Interviewer: A loop proline on the target meets several aromatic side chains of the starting nanobody. The target is a nuclear transport factor 2 family protein from Paracoccaceae.

Target sequence: MQYSEVIAQMKRRADCLLRGDLDNLVKEYVFPFPVDLLSTRLVVCNPEDGRAMLDLQRKSLIERGVTTLHPEVTAIDLPRTGRLRIWVDWHEMAPTQDAVRVSSAVYYCSVHGGQLKFEMINYVRLSMPEMQPQFAALALSA

Starting nanobody: DVQLQESGGGLVQAGGSLRLSCAASGSLFDFLLVGWWRQAPGKEREFVARIDSSGSISLADSVKGRFTISIDSAENTLALQMNRLKPEDTAVYYCFAFDGWHYWGQGTQVTVSS

Folding the sequences together gives this model.
Amino acid sequence: MQYSEVIAQMKRRADCLLRGDLDNLVKEYVFPFPVDLLSTRLVVCNPEDGRAMLDLQRKSLIERGVTTLHPEVTAIDLPRTGRLRIWVDWHEMAPTQDAVRVSSAVYYCSVHGGQLKFEMINYVRLSMPEMQPQFAALALSA
Amino acid sequence: DVQLQESGGGLVQAGGSLRLSCAASGSLFDFLLVGWWRQAPGKEREFVARIDSSGSISLADSVKGRFTISIDSAENTLALQMNRLKPEDTAVYYCFAFDGWHYWGQGTQVTVSS
């Protein structure tokens, strides 16, 4: 998997999120799908809960006037069994905001048929940490 | 690479019990999550039970009160005790482990006859 292909997939995911094409995003997750939000671990066990989590994220971005999510891939770790870790800084571009907010995530990925599948996300910096309880309420599956 | 092997599946009458075991090639305590999923014919794979690294246990609503999940540390096996089995529990049962990536066993068939 080439660096440019990783960037292209991250850009497509950002576009899908902002326009609300959540079904295509959820298809790229492997369930159970753990999401670490700093010190809190949520386990998303099914696509319906995954879609709800993404929709909450999307609504939060729109409410803050974000028009573009720009991915900066800062590192890639290439394990030999078709597994990748991808470090991404997500820059939130909003015309109405004075400063760009940034979230930082580590994606645990595998390659299936030339496409990335996401097996876990670890958010090591959140742009809106006050949303953690709302995300926790959505990841209610056991 | 992690290897998982299930055992204990079979045919049982409704109301009966089975105990599934999963042997792992590495320590079960090195994973963030270990657990059991199942897949009935023509259906998607569904959650049954899991244990996280803090020892916290989660069970699907459909099996609460009937199934128990545990780790046998001496044998390094993950177990699923299934009591009061119903025809609806008929499925292939998969052991899983997770350390940031998913590892699945080959599955063991459980068939519950009425």
């Amino acid at each position: 998997m080439q660096y440019s292909e990783v960037i292209a997939q991250m850009k497509r995911r950002a576009d899908c999120l902002l326009r609300g094409d959540l079904d295509n995003l959820v298809k790229e997750y492997v369930f159970p799908f753990p999401v670490d939000l700093l010190s809190t671990r949520l386990v998303v066990c099914n696509p319906e809960d995954g879609r709800a989590m993404l929709d909450l994220q999307r609504k939060s971005l729109i409410e803050r006037g974000v028009t573009t999510l720009h991915p900066e891939v800062t590192a890639i770790d290439l394990p030999r069994t078709g597994r990748l870790r991808i470090w991404v800084d997500w820059h939130e571009m909003a015309p109405t905001q004075d400063a760009v907010r940034v979230s930082s995530a580590v994606y645990y990925c595998s390659v299936h048929g030339g496409q990335l599948k996401f097996e876990m996300i670890n958010y090591v910096r959140l742009s809106m940490p006050e949303m953690q309880p709302q995300f926790a309420a959505l990841a209610l599956s056991a | 690479d992690v290897q998982l092997q299930e055992s204990g599946g079979g045919l049982v009458q409704a109301g009966g019990s089975l105990r599934l075991s999963c042997a792992a090639s590495g320590s079960l305590f090195d994973f963030l999550l270990v657990g059991w999923w199942r897949q009935a014919p023509g259906k998607e794979r569904e959650f049954v039970a899991r244990i996280d690294s803090s020892g916290s246990i989660s069970l699907a609503d459909s099996v609460k009160g009937r199934f128990t999940i545990s780790i046998d540390s001496a044998e390094n096996t993950l177990a699923l005790q299934m009591n009061r089995l119903k025809p609806e529990d008929t499925a292939v049962y998969y052991c899983f482990a997770f350390d940031g990536w998913h590892y699945w066993g080959q599955g063991t068939q459980v068939t519950v006859s009425s």

What kind of evidence do we have?

Designer: Both the structures and the changes in binding are computed predictions, not measurements. Each variant is compared with the incumbent, the best design so far. Numbering runs sequentially along each chain, without an antibody scheme.

Interviewer: What does S54D do in the binder's CDR2?

Designer: S54 has no lasting contact with the target. The modelled interface improves, and this variant becomes the incumbent. D54 makes no lasting contact either, although binder D1 gains a salt bridge to target R80. Local contacts don't explain the gain.

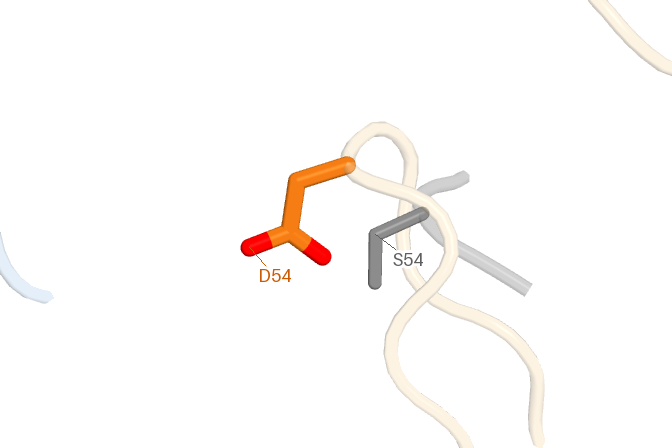
S54D, with the old side chain gray and the new one orange; target residues, blue in close-ups, are too distant to appear here. Only one of the repeated predictions is pictured each time, with dashes for its possible hydrogen bonds; only those that persist from model to model count as bonds in the text.

Interviewer: And F96P, in CDR3?

Designer: F96 rests against that loop proline, target P32. The variant scores about level with the incumbent and is not kept. P96 loses the contact while binder Y103 gains a hydrogen bond to target R80, which may compensate.

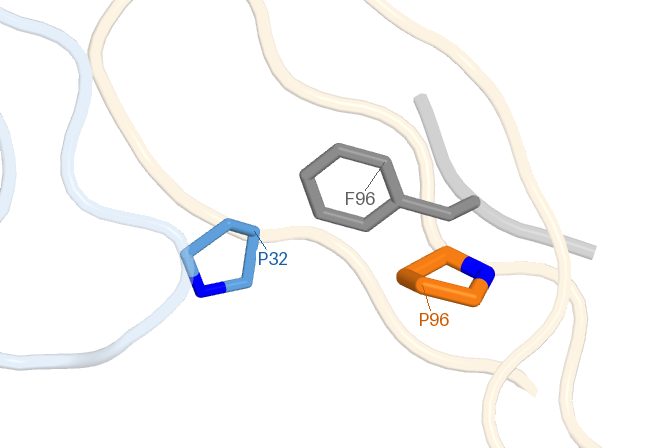
F96P beside target P32.

Interviewer: What about Y103R?

Designer: Binder Y103 hydrogen-bonds to target R83. With arginine, the modelled interface deteriorates sharply, so tyrosine stays. There is no reliable pose to interpret, but repulsion from the target's nearby arginines is a plausible cause.

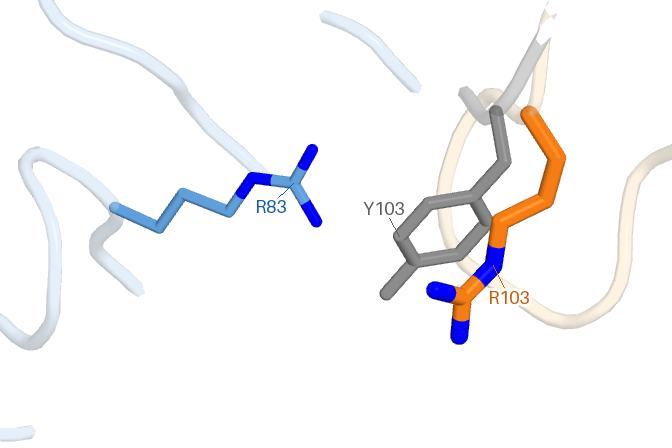
Y103R beside target R83.

Interviewer: Back in CDR2, how does R50Y fare?

Designer: R50 lies against target V43. This variant scores far above the incumbent and replaces it. Y50 still touches V43, while binder W37 reaches target C45 and binder D52 forms a salt bridge with target R41, which loses a hydrogen bond to the backbone of binder L32. Tyrosine probably suits this nonpolar patch better, and removing a positive charge may free D52 to pair with R41.

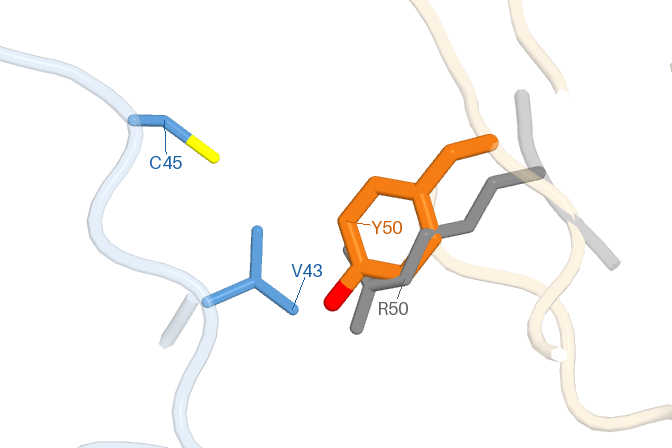
R50Y with target V43 and C45.

Interviewer: What happens with W101L in CDR3?

Designer: W101 sits among target P79, R83, R85, Y108 and E119, and hydrogen-bonds to the backbone of C109. The variant falls far below the incumbent and is dropped. Leucine retains only R83, and the neighboring binder residues H102 and Y103 lose contacts too. It seems to lack the broad, flat surface needed here.

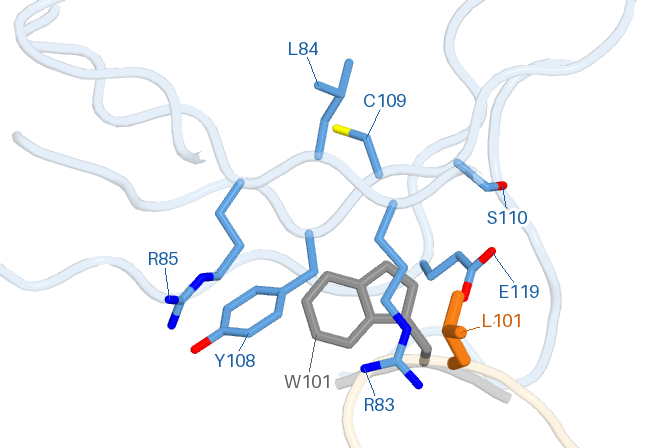
W101L among target R83, R85, Y108, C109 and E119.

Interviewer: And next door, G100S?

Designer: Binder G100 only grazes target Y108, E119 and M120. The modelled interface deteriorates, so glycine remains. Serine presses against Y108, but binder L32 loses target M120 and binder F98 loses target E119. Even a small side chain may shift the loop.

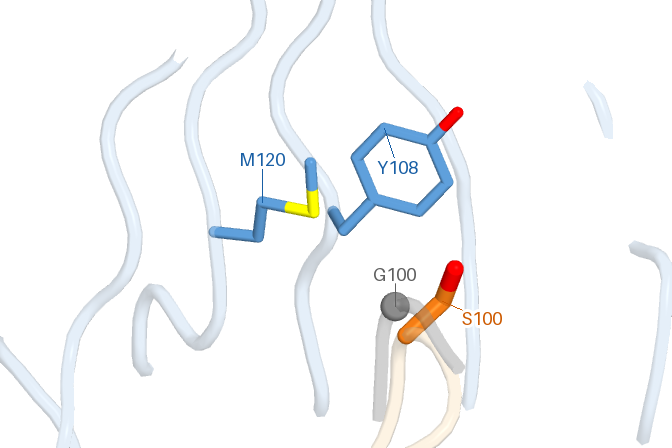
G100S with target Y108 and M120.

Interviewer: How about F98I?

Designer: Binder F98 touches target P34, E119 and M120. The variant scores above the incumbent, and the swap joins S54D/R50Y. I98 settles against target P32 and P34. Binder D52 adds packing with target R41, and the backbone of binder H102 hydrogen-bonds to target R83. A smaller aliphatic side chain may let the loop seat better.

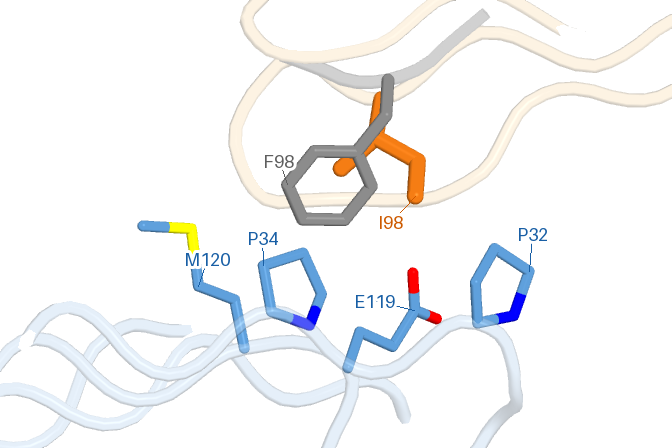
F98I with target P32, P34, E119 and M120.

Interviewer: What does Y103E change?

Designer: Binder Y103 now hydrogen-bonds to target R80 and R83 and leans on the latter. The modelled interface holds steady, and the incumbent stands. Glutamate forms salt bridges with both arginines, apparently an even trade for tyrosine's contacts, perhaps because charged groups are costly to strip of water.

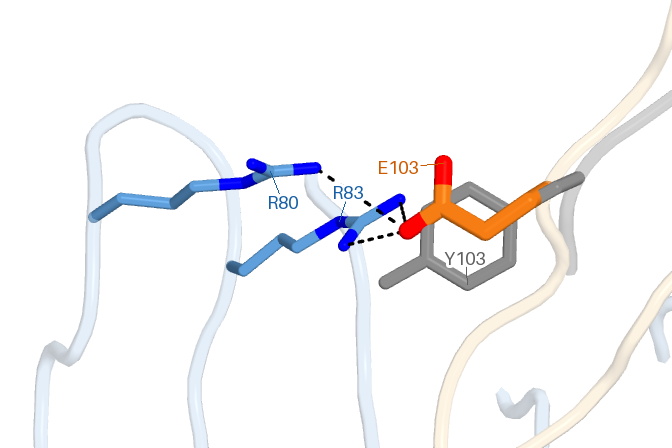
Y103E with target R80 and R83.

Interviewer: And Y50R, restoring the original residue?

Designer: Binder Y50 contacts target V43. The reversal scores far below the incumbent, so tyrosine is retained. Arginine still reaches V43, but binder W37 and F47 lose target C45, and binder D52 no longer packs against target R41. This suggests that position 50 acts largely through its neighbors.

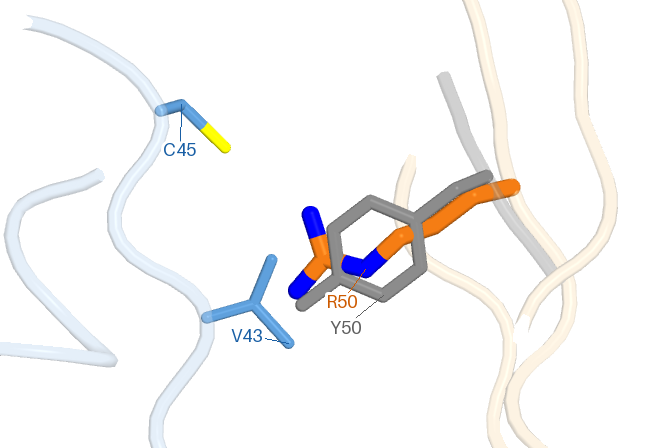
Y50R with target V43 and C45.

Interviewer: What comes of G100D?

Designer: The binder's glycine lightly brushes target Y108, E119 and M120. The modelled interface deteriorates greatly, and the swap is discarded. Aspartate contacts Y108, while binder D52 loses its packing and salt bridge with target R41, and binder W37 loses target C45. Crowding may be at work, as with serine, compounded by negative charge near E119.

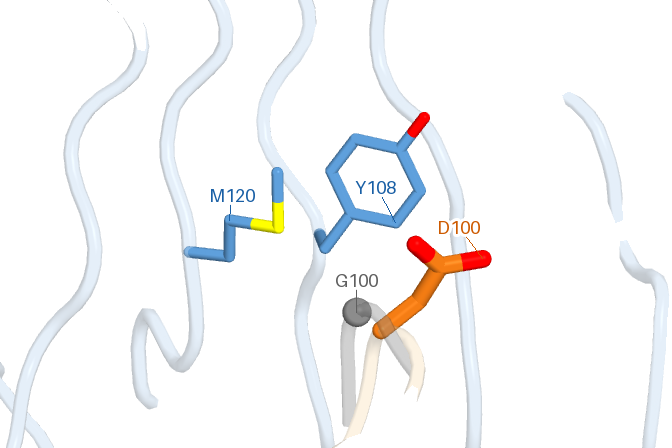
G100D with target Y108 and M120.

Interviewer: Over in CDR1, what about L33I?

Designer: L33 rests on target V43. The variant roughly ties with the incumbent, which stays. Isoleucine keeps V43 and adds target R41, so a similar hydrophobic shape appears to serve equally well.

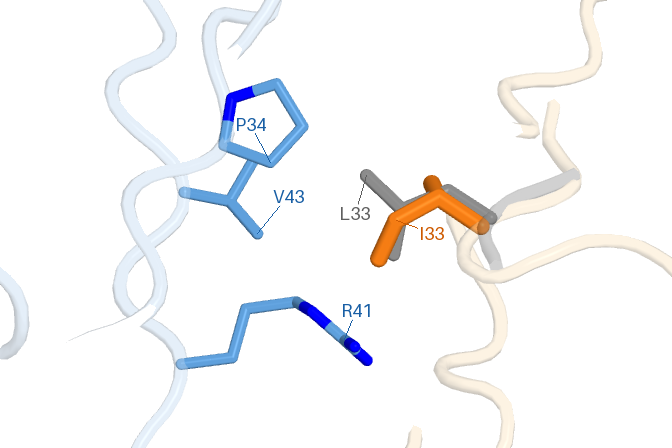
L33I with target P34, R41 and V43.

Interviewer: And I98L?

Designer: Binder I98 spans target P32 and P34. The modelled interface is essentially unchanged, and isoleucine stays. Leucine keeps only P34, while binder H102 picks up target F31. The exact branching seems to matter little.

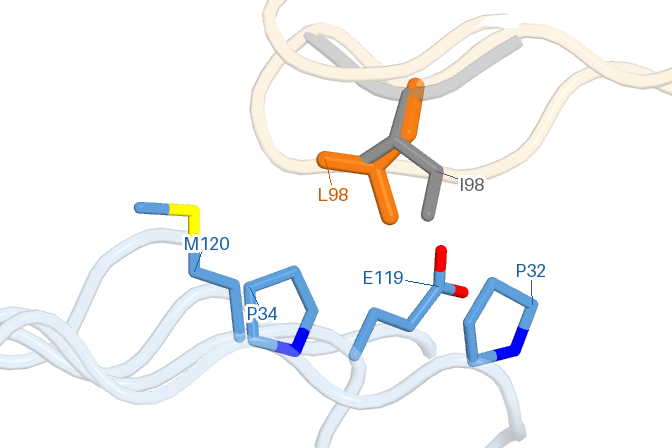
I98L with target P32, P34, E119 and M120.

Interviewer: How does W101F compare?

Designer: Binder W101 still contacts target P79, R83, R85, Y108 and E119, with its hydrogen bond to C109. The variant scores about the same and is not adopted. Phenylalanine gives up E119 and the hydrogen bond, but holds the others and adds target L84. Set beside leucine's result, this suggests that the aromatic surface matters more than that bond.

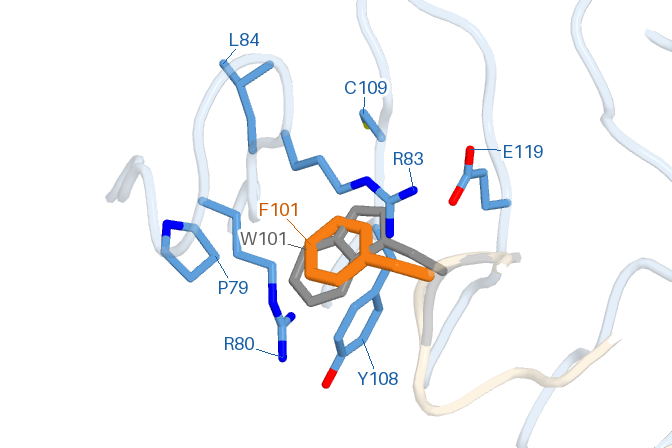
W101F among target P79, R83, L84, Y108, C109 and E119.

Interviewer: What does L33V do?

Designer: Binder L33 has target V43 as its partner. The modelled interface neither improves nor deteriorates appreciably, leaving the incumbent in place. Valine only skims target P34, R41 and V43, while binder Y50 gains target C45. Close packing at position 33 appears dispensable.

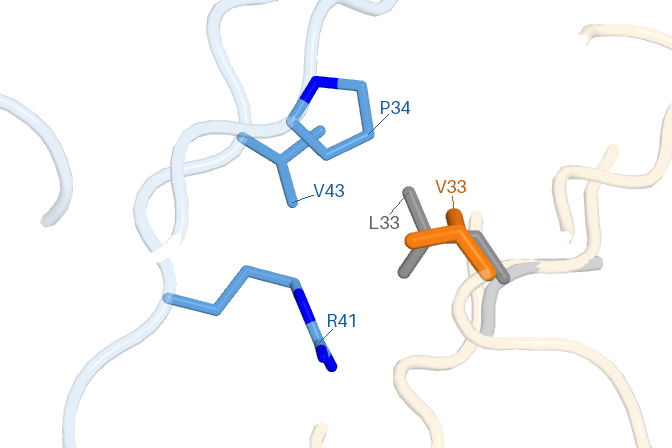
L33V with target P34, R41 and V43.

Interviewer: And L32F?

Designer: Binder L32 lies against target R41 and M120. The variant scores below the incumbent and is set aside. Phenylalanine keeps both and adds target P34 and D36, but binder D52 loses its packing and salt bridge with R41. The bulkier ring may push that arginine away from its partner.

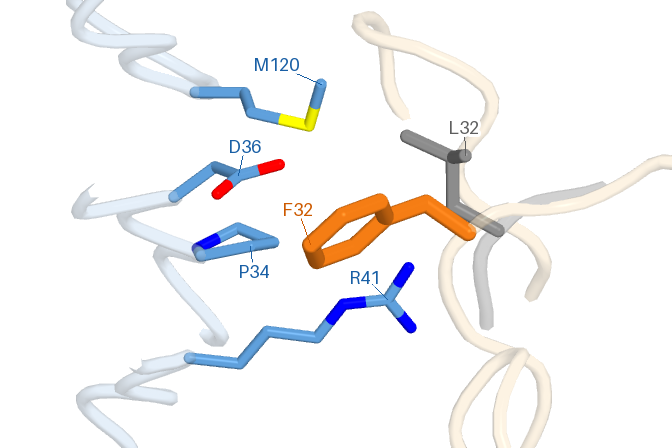
L32F with target P34, D36, R41 and M120.

Interviewer: Which design comes out best overall?

Designer: R50Y/S54D/F98I, which scores far above the starting nanobody and has a confidently predicted interface.

Its sequence: DVQLQESGGGLVQAGGSLRLSCAASGSLFDFLLVGWWRQAPGKEREFVAYIDSDGSISLADSVKGRFTISIDSAENTLALQMNRLKPEDTAVYYCFAIDGWHYWGQGTQVTVSS

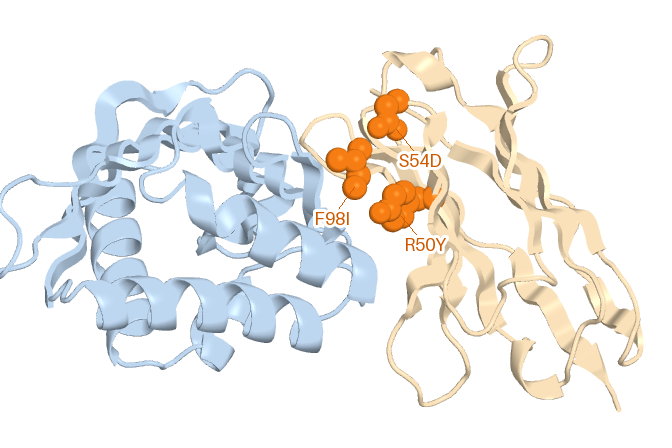
The final complex, with the target pale blue, the binder pale orange and the R50Y/S54D/F98I side chains as orange spheres.

Interviewer: So what does this target want from a binder?

Designer: In the binder's CDR3, the predictions favor tryptophan or phenylalanine at 101, against target P79, R83, R85 and Y108. They favor glycine at 100, isoleucine or leucine at 98 beside target P34, and tyrosine or glutamate at 103 facing target R80 and R83. Binder W37, F96, H102 and W104 surround target P32, though F96 can give way to proline and the others are untested.

In CDR2, they favor tyrosine at 50 against target V43 and, for unclear reasons, aspartate at 54. The salt bridge from binder D52 to target R41 looks worth preserving, on indirect evidence. In CDR1, leucine suits 32, while 33 accepts leucine, isoleucine or valine.

They disfavor arginine at binder positions 50 and 103, leucine at 101, serine or aspartate at 100, and phenylalanine at 32.